The target is the glucose-specific EIIA component of the bacterial PTS sugar-uptake system, a protein that passes phosphate along during glucose import. The binder is a nanobody, numbered here sequentially along its chain.

Target sequence: MGLFDKLFGSKQKESQEIKIYAPLTGEIVNIEDVPDVVFSEKIVGDGVAIRPSGDTIVAPVNGTIGKIFETNHAFSIESEEGVELFVHFGIDTVELKGEGFTRLAQEGQTVKVGEPIIKFDLALLEGKAKSVLTPIVISNMDEISNLSKLNGQVVAGESVVLTLTK

Starting nanobody: DVQLVESGGGLVQAGGSLGLSCAASGTISTYNVAGWYRQAPGKQREMVATSFPDGKTKYADSAKGRFTISRDNAKNTVYLQMNSLKPEDTAVYYCNYVVYYPDLGFLSYWGQGTQVTVSS

The two are predicted to dock like this:
Amino acid sequence: MGLFDKLFGSKQKESQEIKIYAPLTGEIVNIEDVPDVVFSEKIVGDGVAIRPSGDTIVAPVNGTIGKIFETNHAFSIESEEGVELFVHFGIDTVELKGEGFTRLAQEGQTVKVGEPIIKFDLALLEGKAKSVLTPIVISNMDEISNLSKLNGQVVAGESVVLTLTK
Amino acid sequence: DVQLVESGGGLVQAGGSLGLSCAASGTISTYNVAGWYRQAPGKQREMVATSFPDGKTKYADSAKGRFTISRDNAKNTVYLQMNSLKPEDTAVYYCNYVVYYPDLGFLSYWGQGTQVTVSS
């Protein structure tokens, strides 16, 4: 348990995989295909988007909610591992002034994966929003060593959408 | 709030040049994304050129080598210099700013558009 455990333990900790779960049910879409330059060119960060098919946005990580925007269309969350995430429902959805969204959680609230944060009325939003494609991005990419993106159909709070190491 | 005014459009012969400008009024953070889009009759609006906060630029394939986006931050103005114009460049050109606000997130502002017509 001496010097070798220190060396091996340090190397093992640096390579630990962190999982980011789907914050909403739907289909993964490449972030580059989102019709908004701040997401598609990764100005905000790197990640994926989801084409939604459910009605609730849930916590994608165990962590603490940072900001929930005034119109309830987007939020930030920091994981227990220090990963900073930004989840933004749809595109230009701030212009709906909160219509179609119901806040279920509070800023500063500690949550576990799958806990509800925002409820949304998908039928209404599909009729009014520019796009319902929903970016899920890591906003502190300078602290991330590897990022792997999954694809396909996902279930909120159950499916992994991103894996990474710090 | 922010208002965008485009100018510089008009009729020009193929092979000619036009300079577009877009002045932004109101309070606007220097950390923004500014760009030019165009929409030809019967087509979807498409990106032409984008200027990022870090000074990088991006161009549609159809614009590369002919168009140049630039800024004057002192005037809150973004420009599009269009050279070697072709009839297929005929469209309404729109200015766009995307600005971050701490309580609202990203807001996208659009101008009214300016017509560019390139005759053969």
């Amino acid at each position: 348990m001496g010097l070798f455990d220190k060396l091996f333990g340090s190397k093992q900790k640096e390579s630990q995989e962190i999982k980011i779960y789907a914050p909403l049910t739907g289909e993964i879409v490449n972030i580059e295909d989102v019709p908004d330059v701040v997401f598609s060119e990764k100005i905000v960060g790197d990640g994926v988007a989801i084409r939604p098919s459910g009605d609730t946005i849930v916590a994608p990580v165990n962590g603490t909610i940072g900001k929930i925007f005034e119109t309830n269309h987007a939020f930030s969350i920091e994981s227990e591992e220090g990963v900073e995430l930004f989840v933004h429902f749809g595109i230009d959805t701030v212009e709906l002034k909160g219509e179609g969204f119901t806040r279920l959680a509070q800023e500063g609230q500690t949550v576990k994966v799958g806990e509800p944060i925002i409820k949304f009325d998908l039928a209404l939003l599909e009729g009014k929003a520019k796009s319902v494609l929903t970016p899920i991005v890591i906003s502190n990419m300078d602290e991330i060593s590897n990022l792997s993106k999954l694809n396909g159909q996902v279930v909120a709070g159950e499916s992994v959408v991103l894996t990474l190491t710090k | 709030d922010v208002q965008l005014v485009e100018s510089g459009g008009g009729l020009v012969q193929a092979g000619g040049s036009l300079g577009l400008s877009c002045a932004a009024s109101g309070t606007i953070s220097t950390y923004n994304v500014a760009g030019w889009y165009r929409q030809a009759p019967g087509k979807q609006r498409e990106m032409v050129a984008t200027s990022f906060p870090d000074g990088k630029t991006k161009y549609a394939d159809s614009a590369k080598g002919r168009f140049t986006i630039s800024r004057d931050n002192a005037k809150n103005t973004v420009y599009l210099q269009m050279n070697s114009l072709k009839p297929e460049d005929t469209a309404v050109y729109y200015c766009n700013y995307v600005v971050y606000y701490p309580d609202l997130g990203f807001l996208s502002y659009w101008g009214q558009g300016t017509q560019v017509t390139v005759s053969s």

In the starting model, CDR3 did most of the work. Phe106 sat among the target's Val38, Val44 and Phe86, Leu104 and Leu107 lay against Val94, Val98 met Val38, and Tyr100 covered Phe69. Asp103 formed a salt bridge with Lys67 and a backbone-to-backbone hydrogen bond with Glu70. From the other loops, Val33 (CDR1) touched Val37, Phe52 (CDR2) reached Val37, Glu41 and Ile43, and Lys58 (CDR2) paired with Glu41. The surface is thus a greasy patch edged with charge. All structures and outcomes here were computed by a prediction model, and none has been tested at the bench.

### P102M

The first mutant replaced Pro102, in CDR3, with methionine. Its predicted binding was weaker, so the starting design remained the incumbent. Pro102 had only grazed the target's Lys67 and Phe69. The mutant's placement was too uncertain to read contacts from, so the cause stayed open.

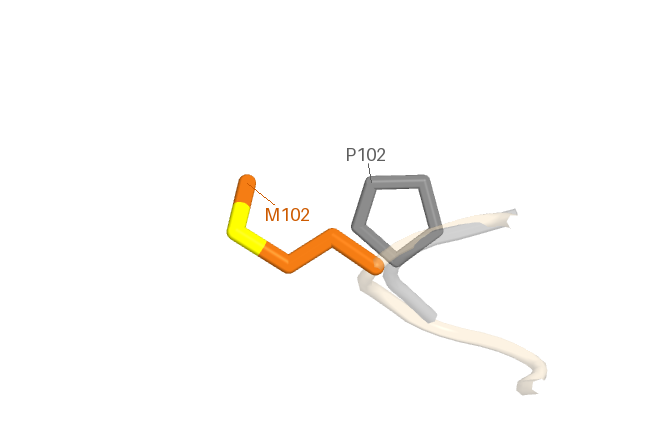
Close-up of P102M, with the old side chain in gray and the new one in orange; no target residue (blue) is close enough to be drawn. Each close-up shows one of several predicted models, with close polar atoms joined by dashes; the description keeps to bonds found in a majority of the models.

### F106P/S108L

Two CDR3 substitutions came together here, Phe106 to proline and Ser108 to leucine. The modelled interaction got weaker, and the incumbent stood. Phe106 had filled the pocket of Val38, Val44 and Phe86, while Ser108 made slight contact with Asp92 and Glu95. Losing a large aromatic side chain may have hurt, but the mutant's interface was not reliably modelled and the pair cannot be separated.

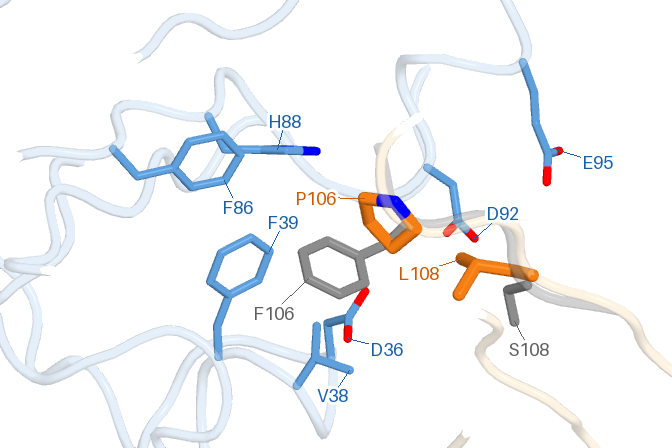
Close-up of F106P/S108L laid onto the earlier design's pose, with target residues Asp36, Val38, Phe39, Phe86, His88, Asp92 and Glu95.

### D103S

Asp103 in CDR3 became serine, and predicted binding was much weaker. The incumbent was kept. Asp103 had held Lys67 through a salt bridge and Glu70 through a backbone hydrogen bond. Serine carries no charge, so it could not replace the salt bridge, which probably accounts for part of the loss. No dependable contacts were predicted for the mutant.

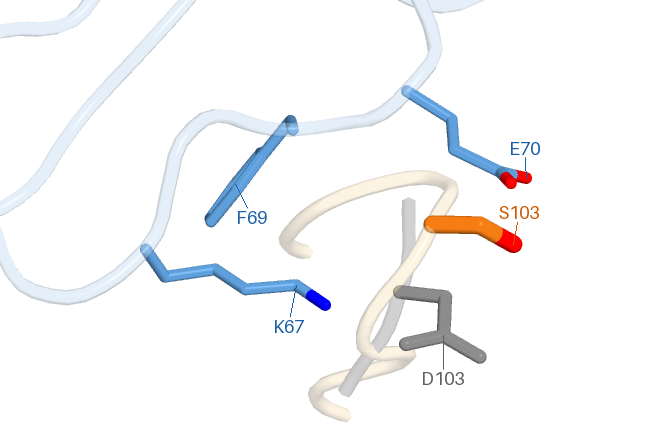
Close-up of D103S, with target residues Lys67, Phe69 and Glu70.

### G105P

This mutant exchanged Gly105, in CDR3, for proline. The modelled interaction came out weaker, leaving the incumbent in place. Gly105 had only brushed Phe69, whereas Pro105 lay against both Phe69 and Phe86. The binder also settled in a different pose, so the added contact did not pay. Proline's rigidity may have disagreed with the original loop shape.

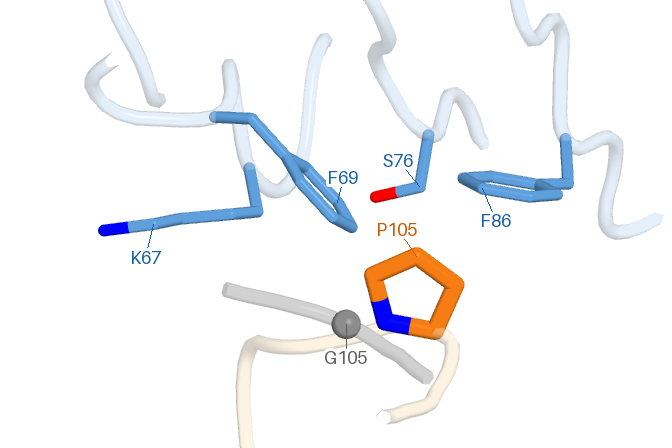
Close-up of G105P, the old binder laid onto the new pose, with target residues Lys67, Phe69, Ser76 and Phe86.

### Y31N

Tyr31, in CDR1, was changed to asparagine. Predicted binding was stronger, and this mutant became the incumbent. Tyr31 had made a glancing contact with Ile43, and Asn31 made no lasting one. The tyrosine's contact was evidently dispensable in the model, but nothing in the contacts explains why losing it should help.

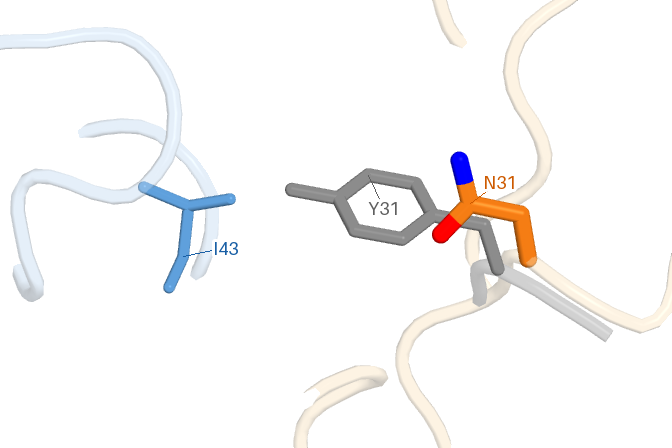
Close-up of Y31N, with target residue Ile43.

### L104E

On the Y31N background, Leu104 in CDR3 was replaced by glutamate. The modelled interaction became far weaker, and the incumbent held. Leu104 had rested on Val94, a greasy partner for a greasy side chain. A charged glutamate is a poor match for valine, and Glu70 nearby carries the same negative charge, which likely made matters worse. The mutant's own contacts were unreliable.

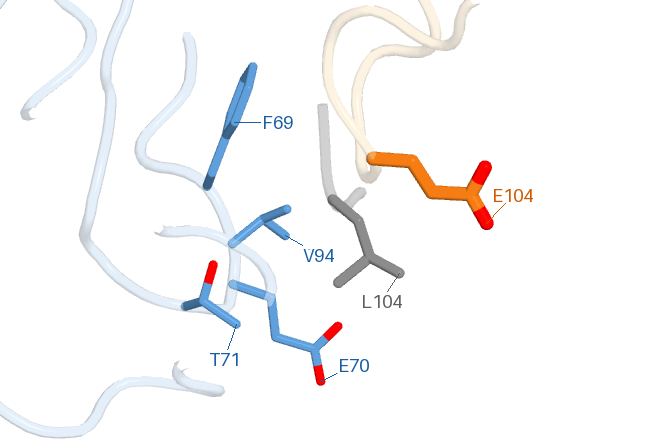
Close-up of L104E, with target residues Phe69, Glu70, Thr71 and Val94.

### P102F/L104V

Pro102 became phenylalanine and Leu104 became valine, both in CDR3. Predicted binding dropped sharply, so the incumbent was unchanged. Before, Pro102 had skimmed Lys67 and Phe69 while Leu104 covered Val94. Valine is shorter than leucine and may have filled that spot less well, but the model gave no trustworthy contacts, and the two substitutions were not tested apart.

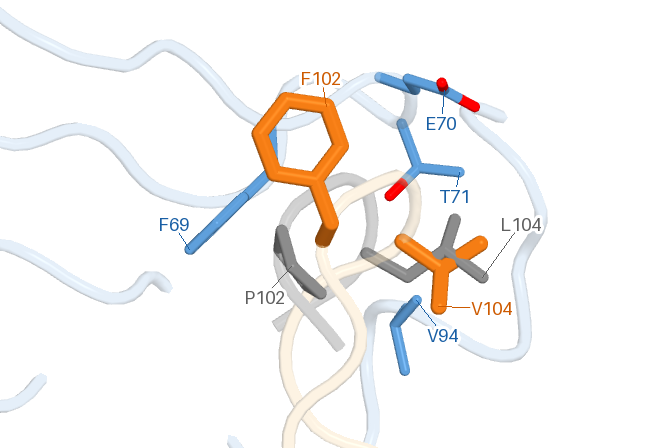
Close-up of P102F/L104V laid onto the earlier design's pose, with target residues Phe69, Glu70, Thr71 and Val94.

### D103G/S108T

Here Asp103 turned into glycine and Ser108 into threonine, again within CDR3. The result was a much weaker modelled interaction, and the incumbent stayed. Asp103 had kept its salt bridge to Lys67 and backbone hydrogen bond to Glu70, despite sitting near Glu70's like charge. Glycine has no side chain to pair with Lys67, a likely contributor. Ser108 had touched Asp92 and Glu95 only lightly, and its share is unknown.

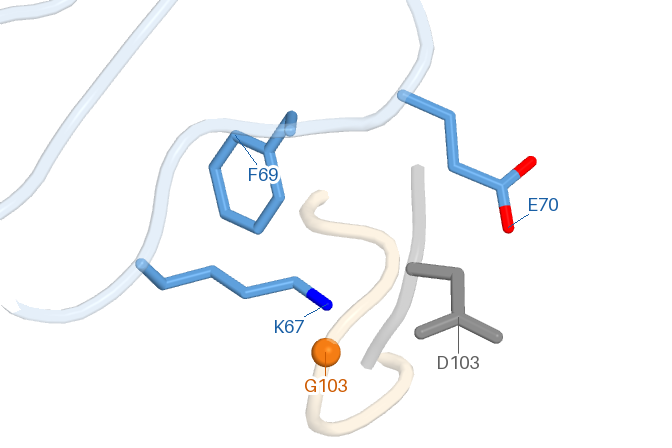
Close-up of D103G/S108T laid onto the earlier design's pose, with target residues Lys67, Phe69 and Glu70.

### F52L/S108A

This mutant paired a CDR2 substitution, Phe52 to leucine, with Ser108 to alanine in CDR3. Predicted binding was far weaker, and the incumbent remained. Phe52 had lain over Glu41 and Ile43; Ser108 was again marginal. Leucine offers less surface than phenylalanine, a possible reason, though the pairing and an unclear interface prevent a firm assignment.

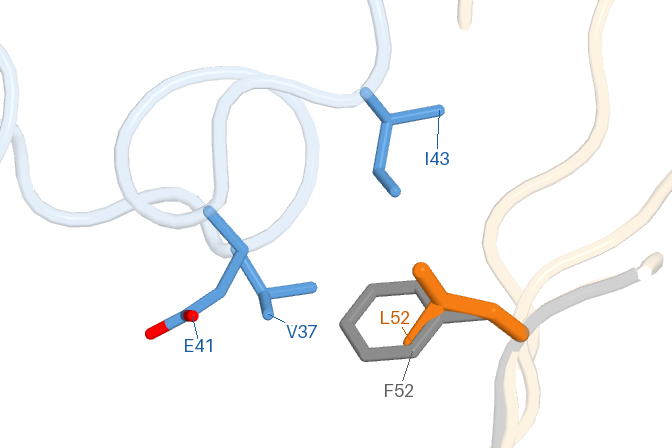
Close-up of F52L/S108A laid onto the earlier design's pose, with target residues Val37, Glu41 and Ile43.

### Y100M/P102E

Tyr100 was swapped for methionine and Pro102 for glutamate, side by side in CDR3. The modelled interaction got stronger, and this mutant became the incumbent. Met100 still covered Phe69, and Glu102 still only skirted Lys67 and Phe69. Glutamate's negative charge near Lys67 may have helped. Elsewhere, Val33 gained Ile43, Tyr37 gained Val37 and Met47 gained Glu41, while Phe52 and Lys58 lost packing against Glu41, and Leu107 left Val94. Neither substitution can claim the gain alone.

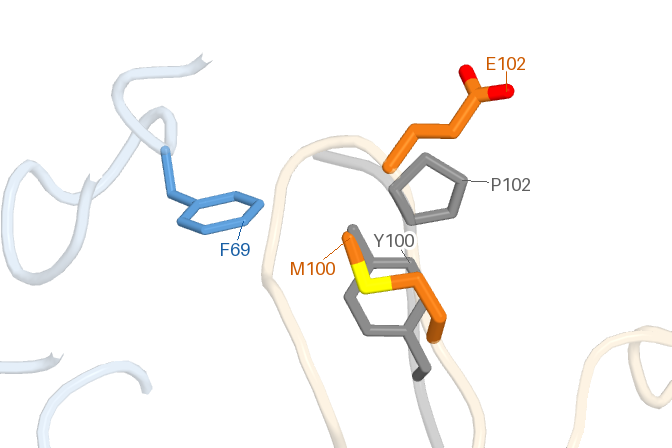
Close-up of Y100M/P102E, with target residue Phe69.

### F52W

Phe52 in CDR2 became tryptophan. Predicted binding was essentially unchanged, so the incumbent was retained. Both side chains lay against Ile43, and both are large and aromatic, which fits the flat outcome. Lys58 did lose a hydrogen bond to the backbone of Glu41, with no visible cost overall.

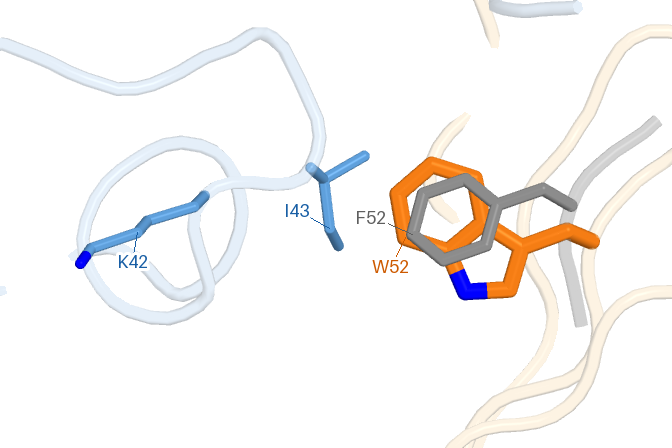
Close-up of F52W, with target residues Lys42 and Ile43.

### F106P

Phe106 was changed to proline, this time alone and on the Y31N/Y100M/P102E background. The modelled interaction became far stronger, and a new incumbent was set. Pro106 touched the same Val38, Val44 and Phe86 as the phenylalanine had, so the contacts do not explain the gain. A stiffer loop is one possibility. The earlier pairing with S108L had gone the other way, but both the partner and the background differed.

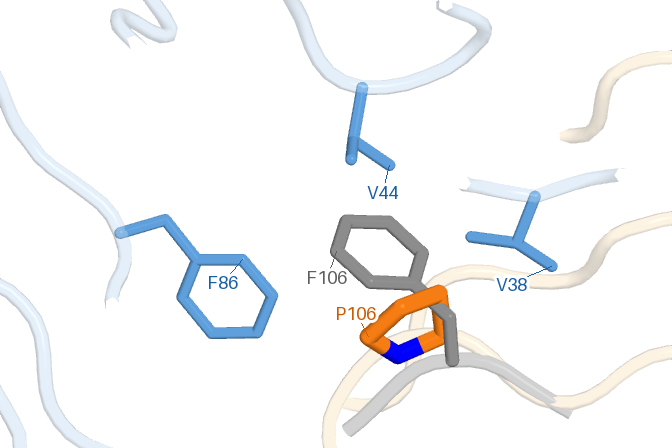
Close-up of F106P, with target residues Val38, Val44 and Phe86.

### M100E

Met100, in CDR3, gave way to glutamate. Predicted binding was much weaker, and the incumbent stood. Met100 had by now been sitting on Val44; Glu100 found no stable partner. A charged side chain suits a valine poorly, the likely problem. Contacts from Tyr37 to Glu41, Val98 to Ile43 and Leu104 to Glu70 also vanished, though Leu107 regained Val94.

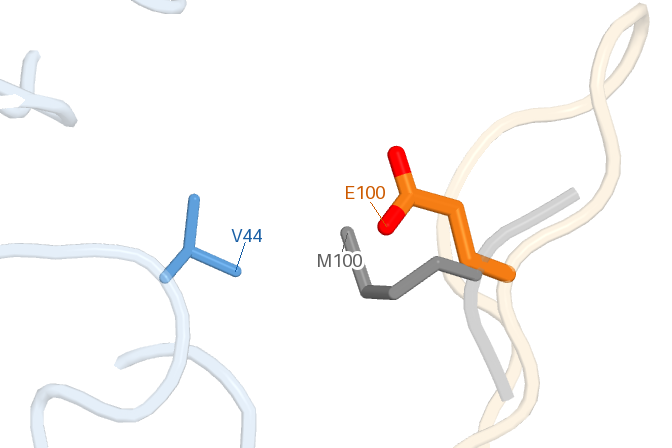
Close-up of M100E, with target residue Val44.

### F52L/D103S

Phe52 became leucine in CDR2 and Asp103 became serine in CDR3. The modelled interaction was far weaker, so the incumbent was kept. Ser103 preserved the backbone hydrogen bond to Glu70 but lost the salt bridge to Lys67, which suggests that the charge mattered. Phe52's faint contact with Ile43 disappeared too, so leucine may have added to the damage.

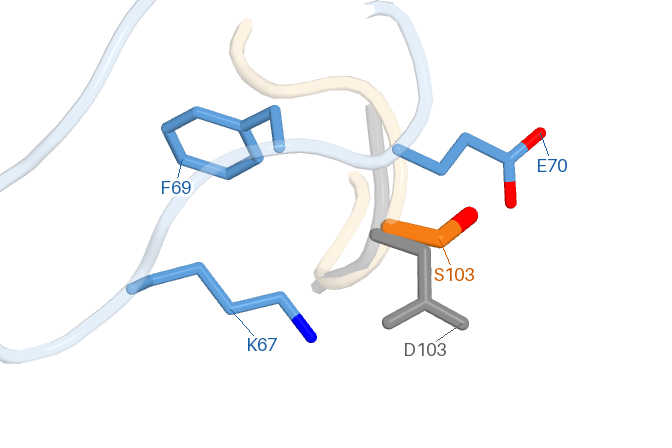
Close-up of F52L/D103S, with target residues Lys67, Phe69 and Glu70.

### E102W

Glu102, in CDR3, was replaced by tryptophan. Predicted binding was weaker, and the incumbent held. Glu102 had only skimmed Lys67 and Phe69, while Trp102 pressed more fully against Lys67. More contact did not compensate, perhaps because the negative charge beside the lysine was gone.

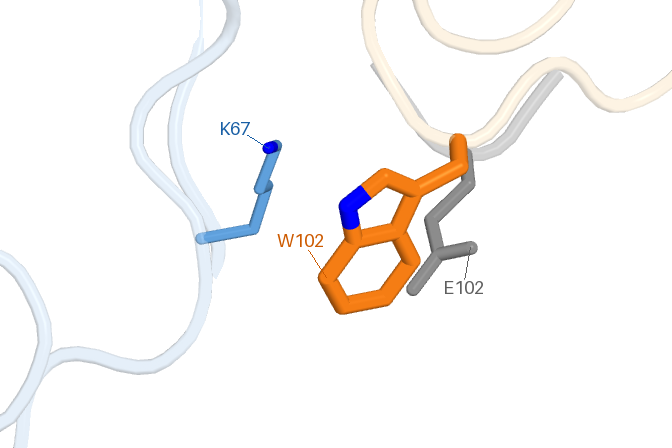
Close-up of E102W, with target residue Lys67.

### S108L

Ser108 in CDR3 was turned into leucine, now on its own. The modelled interaction stayed about level, and the incumbent was not replaced. Ser108 had lightly touched Val37 and Val38, and Leu108 covered both more fully. That greasy contact looks reasonable, yet it brought no predicted gain.

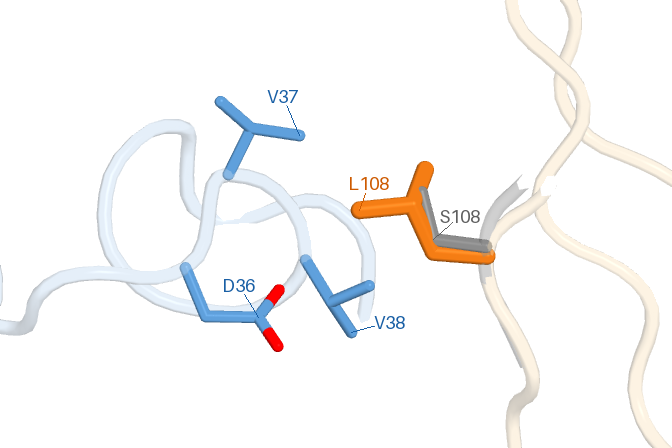
Close-up of S108L, with target residues Asp36, Val37 and Val38.

### L104W

Leu104, in CDR3, became tryptophan. Predicted binding barely moved, leaving the incumbent as it was. Trp104 kept the contacts with Glu70 and Val94 and added Thr71. A larger hydrophobic side chain was evidently tolerated here, without benefit.

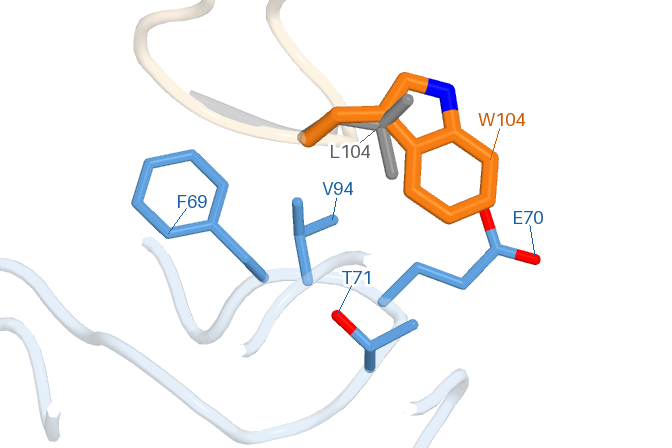
Close-up of L104W, with target residues Phe69, Glu70, Thr71 and Val94.

### L104V/P106K

Leu104 became valine and Pro106 became lysine, both in CDR3. The modelled interaction weakened greatly, and the incumbent survived. Val104 only grazed Glu70 and Val94, and Lys106 left Val38, Val44 and Phe86 for a slight touch on Val94. A charged lysine fits that greasy pocket badly, a probable factor. The pose also shifted, with Met100 gaining Phe86 and Tyr37 losing Glu41, so the blame cannot be divided.

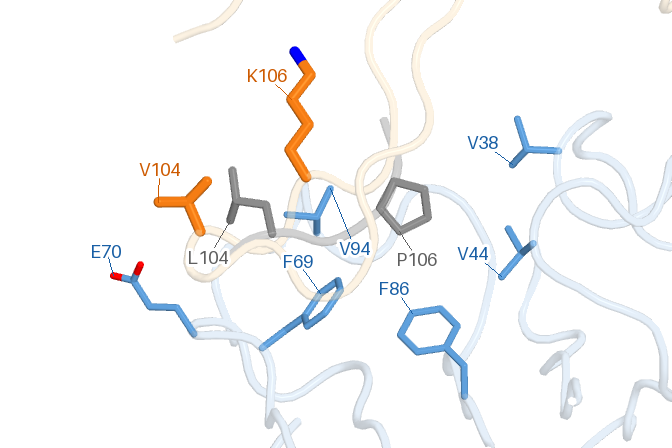
Close-up of L104V/P106K, with target residues Val38, Val44, Phe69, Glu70, Phe86 and Val94.

### The best design

The last incumbent, and the best design overall, carried Y31N/Y100M/P102E/F106P. Its predicted binding was far stronger than the starting design's.

Final nanobody: DVQLVESGGGLVQAGGSLGLSCAASGTISTNNVAGWYRQAPGKQREMVATSFPDGKTKYADSAKGRFTISRDNAKNTVYLQMNSLKPEDTAVYYCNYVVMYEDLGPLSYWGQGTQVTVSS

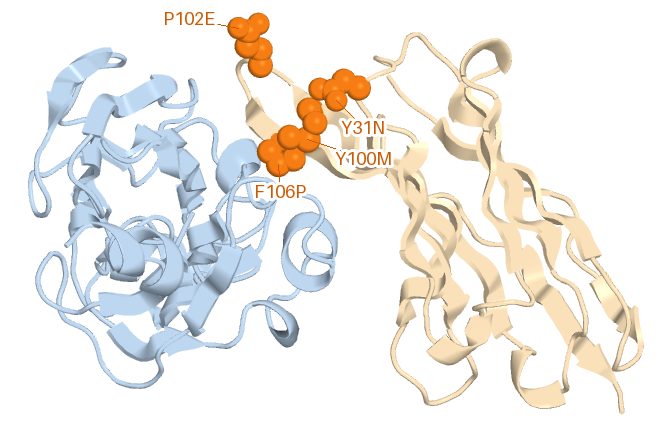
The whole final complex, target in pale blue and binder in pale orange, with side chains that differ from the start as orange spheres.

### What this target wants from a binder

The predictions favored a negative charge at 103, where aspartate paired with Lys67; every mutant without it fell far behind, though only D103S tested the position alone. At 104 they favored a large hydrophobic side chain against Val94: leucine and tryptophan were equivalent, glutamate did badly, and valine failed in both of its pairings. Position 100 suited methionine and rejected glutamate.

Proline at 106 was favored in the later background, facing Val38, Val44 and Phe86, while lysine there is suspect but was never isolated. Glutamate at 102, near Lys67, outdid tryptophan. An aromatic at 52 seemed safe beside Ile43, whereas leucine appeared only in failing pairs. Lys56 and Lys58 complemented Asp142 and Glu41 in the final model, but neither was varied.

The things to avoid, on these predictions, are charge facing the valines, loss of the charge at 103, and proline at 105, which was tried only in the starting design. Extra contact alone was a poor guide, since several substitutions gained surface without any predicted improvement.